The target was RusA, a prophage-encoded endonuclease from Eubacteriales, of a family that resolves the four-way DNA structures called Holliday junctions. Its site spanned strands, a helical surface and nearby loops, and the binder was a nanobody. Every structure and binding outcome described here came from computation, with nothing measured at the bench.

Target sequence: MIVTFLIEGEPQGKGRHRTTKAGINYTPGKTAMYENWVKSVYINRVGEKLLYGPIRATIEAYYTIPKSKSKRVRERMFRQLERPTKKPDVDNIAKAILDSLNGIAYRDDSQIVELNMKKLYADMGFVKVTLEELEGEE

Starting nanobody: EVKLVESGGGLVQPGGSLRLSCAASGFTISRAQMGWYRQTPGKQRDLVADIISSGVTAYGDSVKGRFTISRDNTKNTVYLQMNSLKPEDTAVYYCAAIEPGSGALSYWGQGTQVTVSS

In silico complex, binder last:
């Protein structure tokens, strides 16, 4: 089974847990909001369809092309001749998305046996996610 | 009151084409993520096509290359152009919308029947 969905909005990375002066750990609010959005997109577009087998995950993170760049540079970015080398990092993006889908798309992200990540440019930022349930060997 | 109204369904021969329309009222589609879904009896709804506010699209594997989603913000309408139709495309087709935000409101149409038979 293959599911593909688009997450509108600039790619976000999982923020580090912070400790208050009182010793309380918390997740920054921006990360929590993005994770809730990812959950909502999955539920609305795919539903509560669980994948049970091993999963190949592909995540294409599209960063917004900066308007401050020259027309030539922006065209090169649009054609993927230049790639983003700025934060958030690919591992943090993957963590934010895959953690969001625990218990929703799969029981546990240990089911993710392959992960393909790309940083790309687009006119407006978004993330494309493909989850492919791999057929088990007989 | 928010409404999504699908139209353009019908009976068509294999290899034929249909164009579905989804007219929205009570909200503006320009900021919404819009999509088409289909359902056959006894099965869950499947994503057919998706389009975000910037115009980027995604398709289900079985329709890729044959179907095209588009939007016309001035008519507040989303379209699904279906070419090279096959009997397995027979289903009720639904239009759906999500508005971005913490509440992620979703809306669904009533559906339009597409039947592909020889």
């Amino acid at each position: 089974m293959i599911v593909t969905f688009l997450i509108e909005g600039e790619p976000q990375g999982k923020g580090r847990h912070r400790t208050t002066k009182a010793g309380i750990n918390y997740t920054p609010g921006k990360t929590a909001m993005y994770e809730n959005w990812v959950k909502s997109v999955y539920i609305n577009r795919v539903g509560e369809k669980l994948l049970y087998g091993p999963i190949r995950a592909t995540i294409e993170a599209y960063y917004t092309i900066p308007k401050s760049k020259s027309k030539r540079v922006r065209e090169r970015m649009f054609r993927q001749l230049e790639r983003p080398t700025k934060k958030p990092d690919v591992d943090n993006i993957a963590k934010a998305i895959l953690d969001s889908l625990n218990g929703i798309a799969y029981r546990d992200d240990s089911q993710i046996v392959e992960l393909n990540m790309k940083k790309l440019y687009a006119d407006m930022g978004f993330v494309k996610v493909t989850l492919e349930e791999l057929e088990g060997e007989e | 009151e928010v409404k999504l109204v699908e139209s353009g369904g019908g009976l068509v021969q294999p290899g034929g084409s249909l164009r579905l329309s989804c007219a929205a009222s009570g909200f503006t589609i320009s900021r919404a993520q819009m999509g088409w879904y289909r359902q056959t009896p006894g099965k869950q709804r499947d994503l057919v096509a998706d389009i975000i506010s910037s115009g980027v699209t995604a398709y289900g594997d079985s329709v890729k290359g044959r179907f095209t989603i588009s939007r016309d913000n001035t008519k507040n309408t989303v379209y699904l152009q279906m070419n090279s139709l096959k009997p397995e495309d027979t289903a009720v087709y639904y239009c759906a919308a999500i508005e971005p935000g913490s509440g992620a409101l979703s809306y669904w149409g009533q559906g339009t029947q597409v039947t592909v038979s020889s």

Residues are numbered sequentially along each chain, without an antibody numbering scheme. In the starting model, the nanobody's CDR2 loop lay against target L6, E8, M124 and F126, while CDR3 met the helical residues W37, N44 and R45. CDR1 and the framework added polar contacts. Each candidate was made from, and compared with, the working design, meaning the best one up to that point.

## Candidate 1: position 53

Changing S to E at position 53 in CDR2 made the modelled interaction much weaker. The serine had hydrogen-bonded to target E8 through both its backbone and its side chain. The variant could not be placed reliably, but repulsion between the two glutamates is a likely explanation.

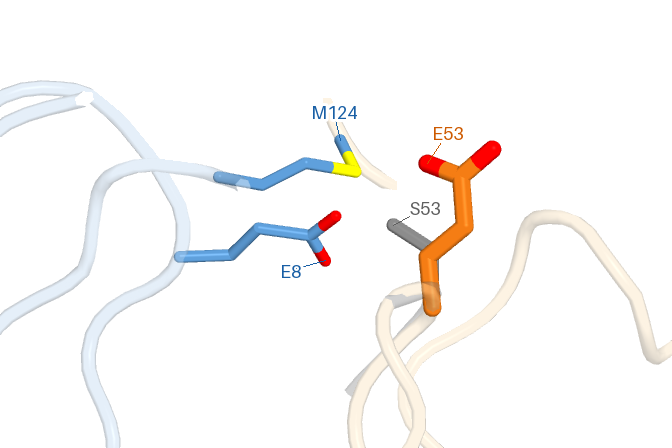
S to E at position 53 near target E8 and M124, with the old side chain in gray, the new one in orange and target residues in blue. Only one of the repeated predictions is pictured each time, with dashes for its possible hydrogen bonds; the text counts only contacts that most of the models share.

## Candidate 2: positions 33 and 99

Q to A at position 33, together with E to V at position 99, weakened the modelled interaction. Binder Q33 in CDR1 had hydrogen-bonded to the backbone of target L6 and, through its own backbone, to target R45. Binder E99 had only grazed target W37. Losing the glutamine's amide may have mattered more, but the new pose was uncertain and neither substitution was tested alone.

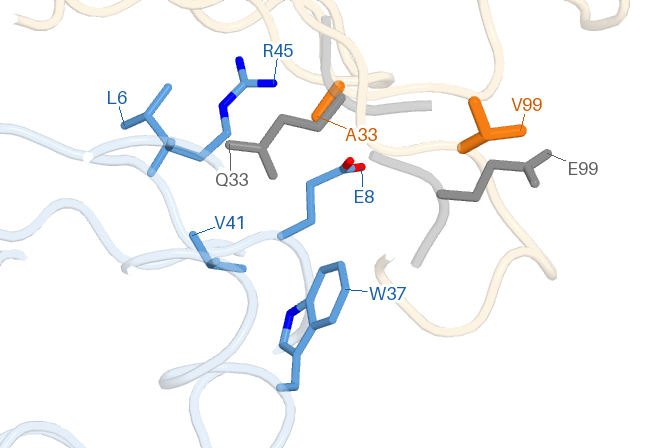
Q to A at position 33 and E to V at position 99, with target L6, E8, W37 and R45.

## Candidate 3: position 106

With S to F at position 106 in CDR3, the modelled interaction was essentially unchanged. Serine had scarcely reached target N44, whereas phenylalanine rested against both S40 and N44. The extra contact brought no evident benefit, so the starting nanobody remained the working design.

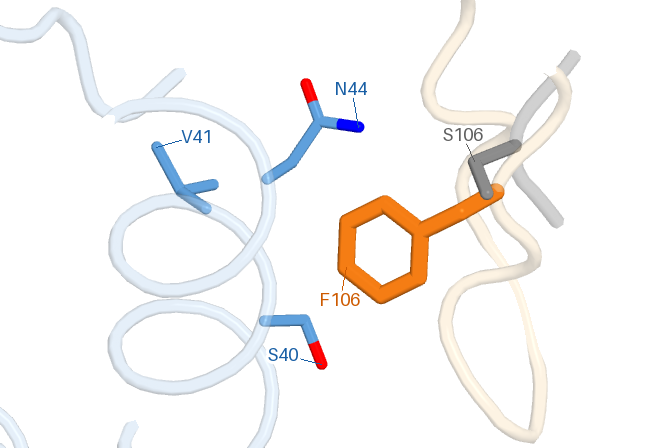
S to F at position 106 beside target S40, V41 and N44.

## Candidate 4: position 58

Changing A to I at position 58 in CDR2 made the modelled interaction much stronger. Alanine had contacted only target L6, while isoleucine reached across T4, F5, L6 and K128. The larger, branched hydrocarbon probably covered this strand surface more fully. Elsewhere, binder Q33 gained contact with target E8, including a hydrogen bond to its backbone, and binder I98 reached target S40. This became the working design.

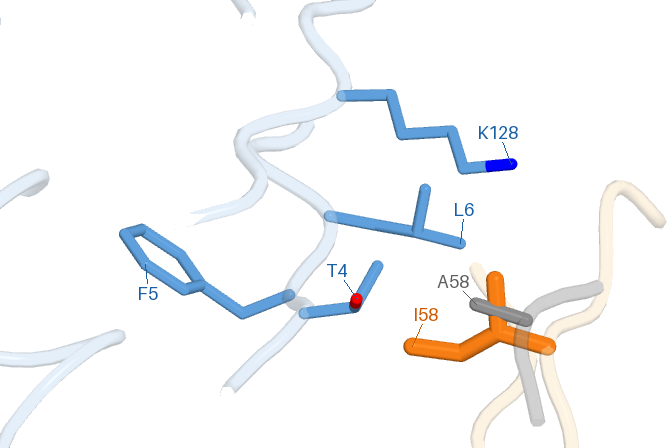
A to I at position 58 with target T4, F5, L6 and K128.

## Candidate 5: position 50

After D to K at position 50 in CDR2, the modelled interaction became far weaker. Aspartate had formed a salt bridge with target R45. No dependable pose emerged for the variant, but lysine would be expected to turn that attraction into repulsion between positive charges.

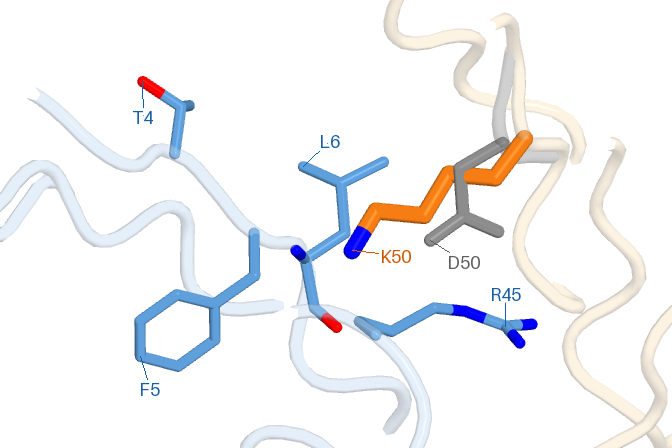
D to K at position 50, overlaid on the earlier design's pose, near target T4, F5, L6 and R45.

## Candidate 6: position 58

Substituting I to G at position 58 sharply weakened the modelled interaction. Glycine has no side chain to cover target T4, F5, L6 and K128 as isoleucine had. Although the variant's placement was uncertain, the result supported the idea that this patch needed to be filled.

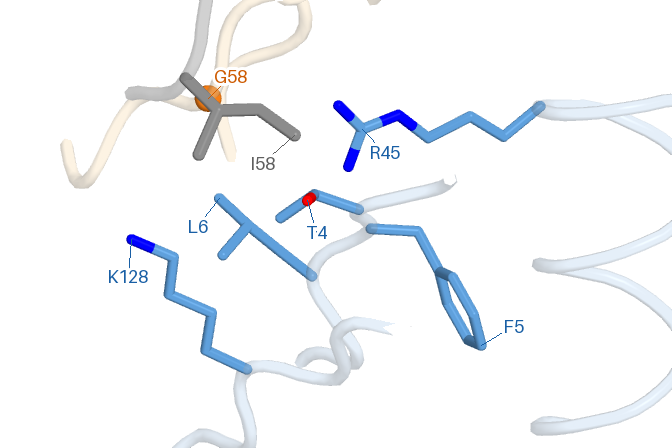
I to G at position 58 with target T4, F5, L6 and K128.

## Candidate 7: position 98

I to E at position 98 in CDR3 left the modelled interaction much weaker. Isoleucine had nestled against target W37, S40, V41 and N44. The new geometry was unreliable, but burying a charge beside tryptophan and valine would probably be costly, since glutamate would have to shed water with little in return.

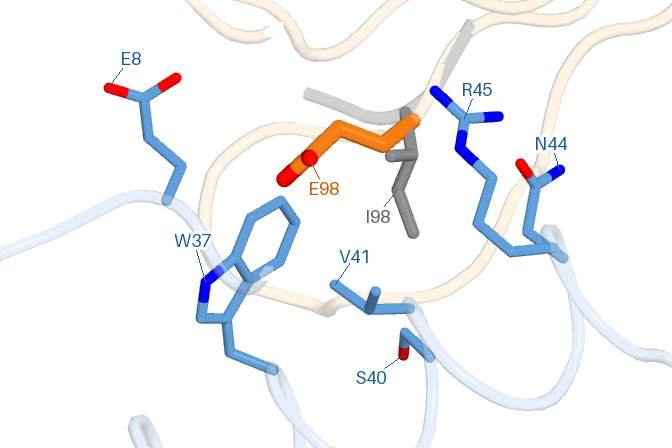
I to E at position 98, overlaid on the earlier design's pose, near target W37, S40, V41 and N44.

## Candidate 8: positions 58 and 106

This candidate combined I to M at position 58 with S to M at position 106, and the modelled interaction weakened greatly. Binder I58 had covered the strand patch around target L6, while S106 had only brushed target N44. Since position 106 had tolerated phenylalanine, suspicion falls on position 58, where flexible methionine may have fitted less well than branched isoleucine. Without a trustworthy pose or separate tests, that remained an inference.

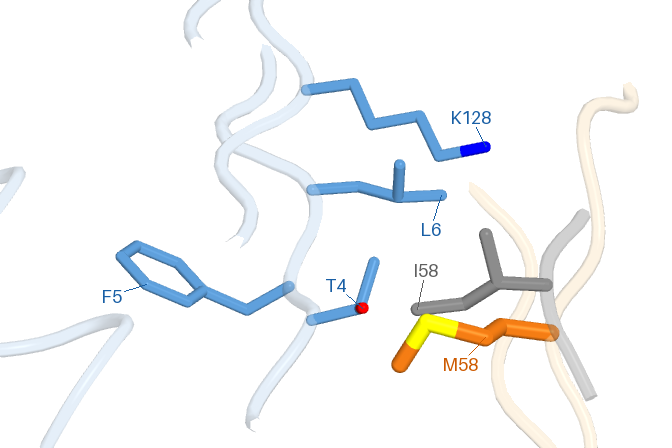
I to M at position 58 with target T4, F5, L6 and K128.

## Candidate 9: position 33

A change of Q to E at position 33 gave a much weaker modelled interaction. In the working design, glutamine had hydrogen-bonded to the backbone of target L6 and E8. Glutamate has nearly the same shape, but it lacks the amide's hydrogen-bond donor and would bring a negative charge near target E8. Either could have mattered, and the pose was too uncertain to tell.

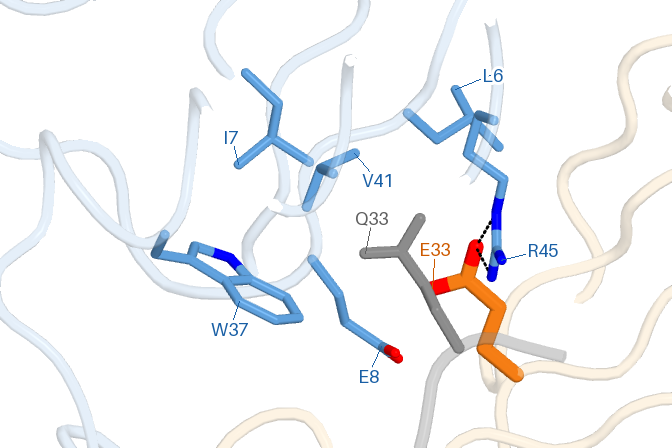
Q to E at position 33 near target L6, I7, E8 and R45.

## Candidate 10: positions 57 and 98

Pairing T to A at position 57 with I to L at position 98 strengthened the modelled interaction. Position 57 only skimmed target L6, both before and after. Leucine kept isoleucine's contacts with target W37, V41 and N44 but dropped S40, and binder Q33 lost its contacts with target E8. These changes did not explain the gain, and neither substitution could be credited alone. Both entered the working design, joining I58.

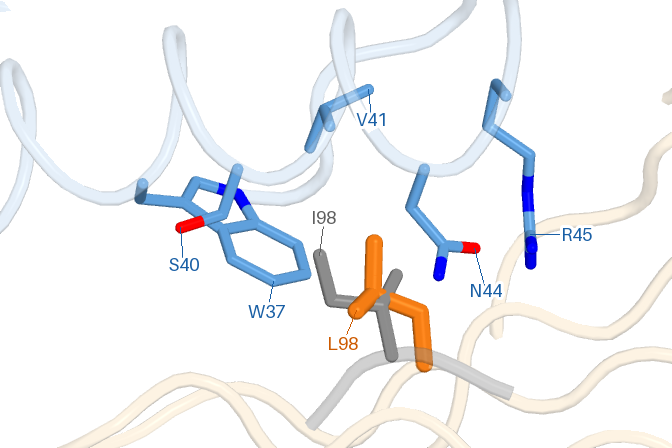
I to L at position 98 with target W37, S40, V41, N44 and R45.

## Candidate 11: position 52

With I to Y at position 52 in CDR2, the modelled interaction got much weaker. Isoleucine had sat among target L6, E8 and F126. Tyrosine's long, rigid ring may have been too bulky for that space, though there was no reliable pose to confirm a clash.

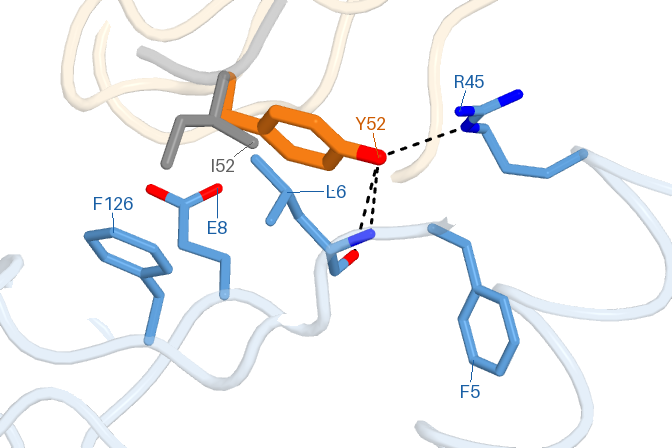
I to Y at position 52 among target L6, E8 and F126.

## Candidate 12: position 50

D to Y at position 50 greatly weakened the modelled interaction. Aspartate had lain against target R45 and paired with its charge, and neutral tyrosine could not preserve that salt bridge. The variant's placement was unresolved, but together with the lysine result it suggested a need for negative charge here.

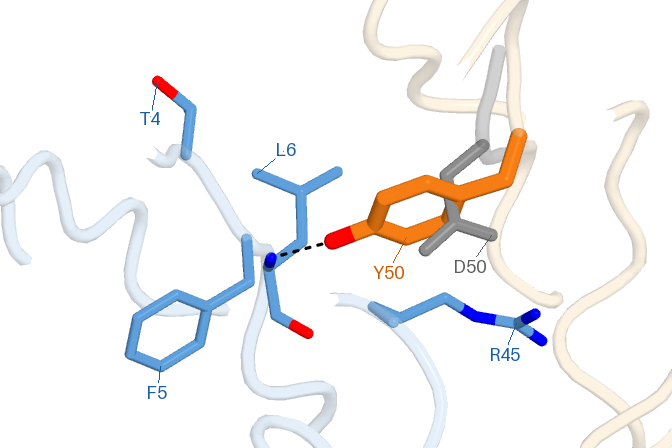
D to Y at position 50 near target T4, F5, L6 and R45.

## Candidate 13: position 100

Changing P to E at position 100 in CDR3 left the modelled interaction about the same. Both residues leaned on target W37, suggesting that this contact did not depend on proline's ring. The working design kept proline.

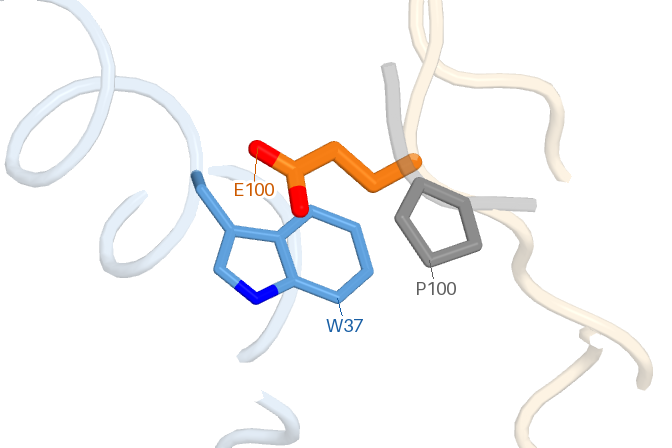
P to E at position 100 beside target W37.

## Candidate 14: positions 52 and 57

When I to V at position 52 was combined with A to F at position 57, the modelled interaction got weaker. Valine still contacted target L6, E8 and F126, and phenylalanine, like alanine, hardly reached L6. Binder Q33 regained its contacts with target E8, and binder S54 added one with target F126. The smaller valine may have fitted less snugly, but the contacts gave no clear cause and the two effects could not be separated.

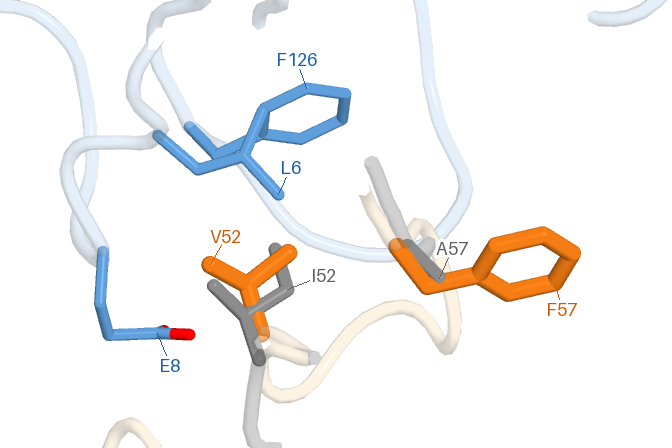
I to V at position 52 and A to F at position 57, with target L6, E8 and F126.

## Candidate 15: position 98

L to F at position 98 produced a weaker modelled interaction. Phenylalanine retained leucine's contacts with target W37, V41 and N44 and added S40. Touching more of the helix was evidently not enough, and a compact aliphatic side chain may have matched its shape better than a flat ring.

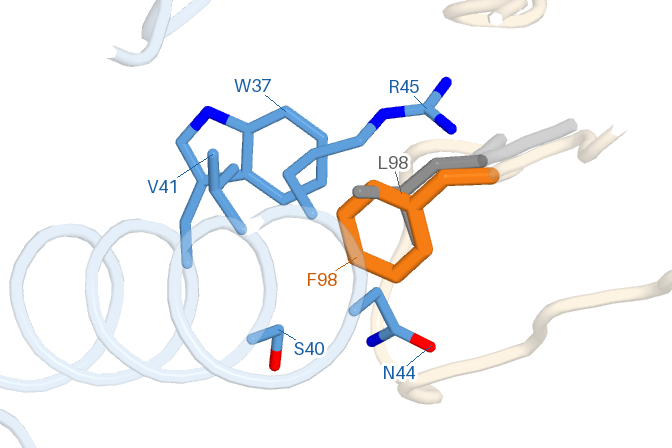
L to F at position 98 with target W37, S40, V41 and N44.

## Candidate 16: position 53

Following S to D at position 53, the modelled interaction was far weaker. The backbone hydrogen bond to target E8 survived, but the one from serine's hydroxyl was gone, and aspartate put a negative charge close to that of E8. A new contact between binder Q44 and target K49 did not compensate. Both acidic replacements at this position thus pointed to charge repulsion.

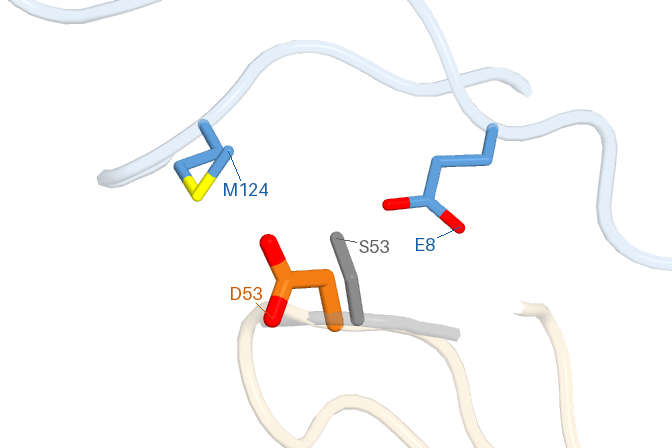
S to D at position 53 near target E8 and M124.

## Candidate 17: position 33

Substituting Q to W at position 33 made the modelled interaction much weaker. Tryptophan traded glutamine's hydrogen bonds for packing against target L6, E8, M124 and F126, and the nanobody shifted. Binder G42, K43 and Q44 picked up contacts with target K49, M1 and V46, respectively. However, binder D50 lost its salt bridge to target R45, and binder I52 lost touch with target L6. Making room for the large ring appeared to disrupt the core of the interface.

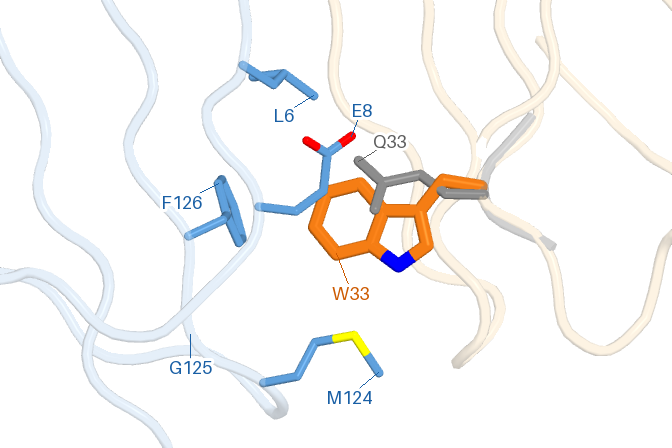
Q to W at position 33, with the old binder overlaid on the new pose, near target L6, E8, M124 and F126.

## Candidate 18: position 100

With P to R at position 100, the modelled interaction became stronger. Arginine lay against target W37, as proline and glutamate had, so the contacts alone did not explain the difference. Its positive charge might have interacted favorably with the tryptophan ring, which neither of the others could do in the same way. The substitution was kept.

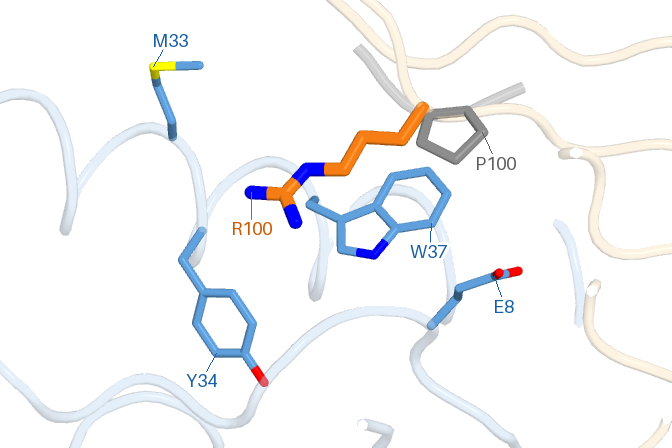
P to R at position 100 with target E8, M33, Y34 and W37.

## The best design and what the target favored

Candidate 18 was the best overall, with a modelled interaction much stronger than that of the starting nanobody. It carried T to A at position 57, A to I at position 58, I to L at position 98 and P to R at position 100.

Final nanobody: EVKLVESGGGLVQPGGSLRLSCAASGFTISRAQMGWYRQTPGKQRDLVADIISSGVAIYGDSVKGRFTISRDNTKNTVYLQMNSLKPEDTAVYYCAALERGSGALSYWGQGTQVTVSS

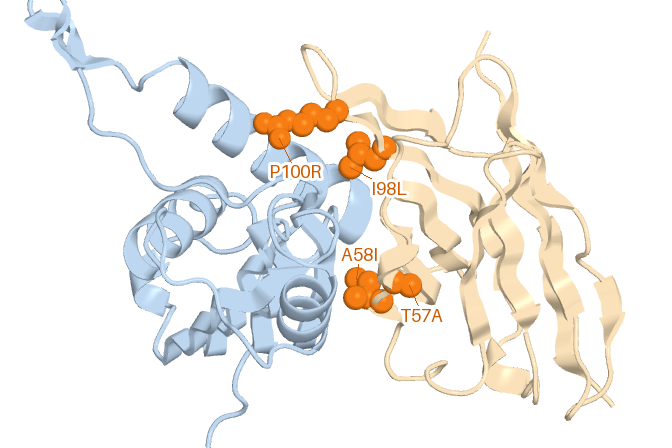
The whole final complex, with the target in pale blue, the binder in pale orange and the side chains that differ from the start as orange spheres.

Against the target's strands, the predictions favored branched hydrophobic side chains: binder I58 over target T4, F5, L6 and K128, and binder I52 among target L6, E8 and F126. Against the helix, they favored binder L98 beside target W37, V41 and N44, although its gain was seen only together with A57. They also preferred arginine at position 100, next to target W37. Position 106 accepted phenylalanine without benefiting from it.

Among polar contacts, the predictions favored an amide at binder position 33 for the backbone of target L6, a negative charge at position 50 for target R45, and a small hydroxyl at position 53 for target E8. They argued against acidic residues at positions 33, 53 and 98, aromatic rings at 33, 50, 52 and 98, a positive charge at 50, and very small residues at 58. On this site, matching shape and charge was predicted to count for more than simply adding contacts.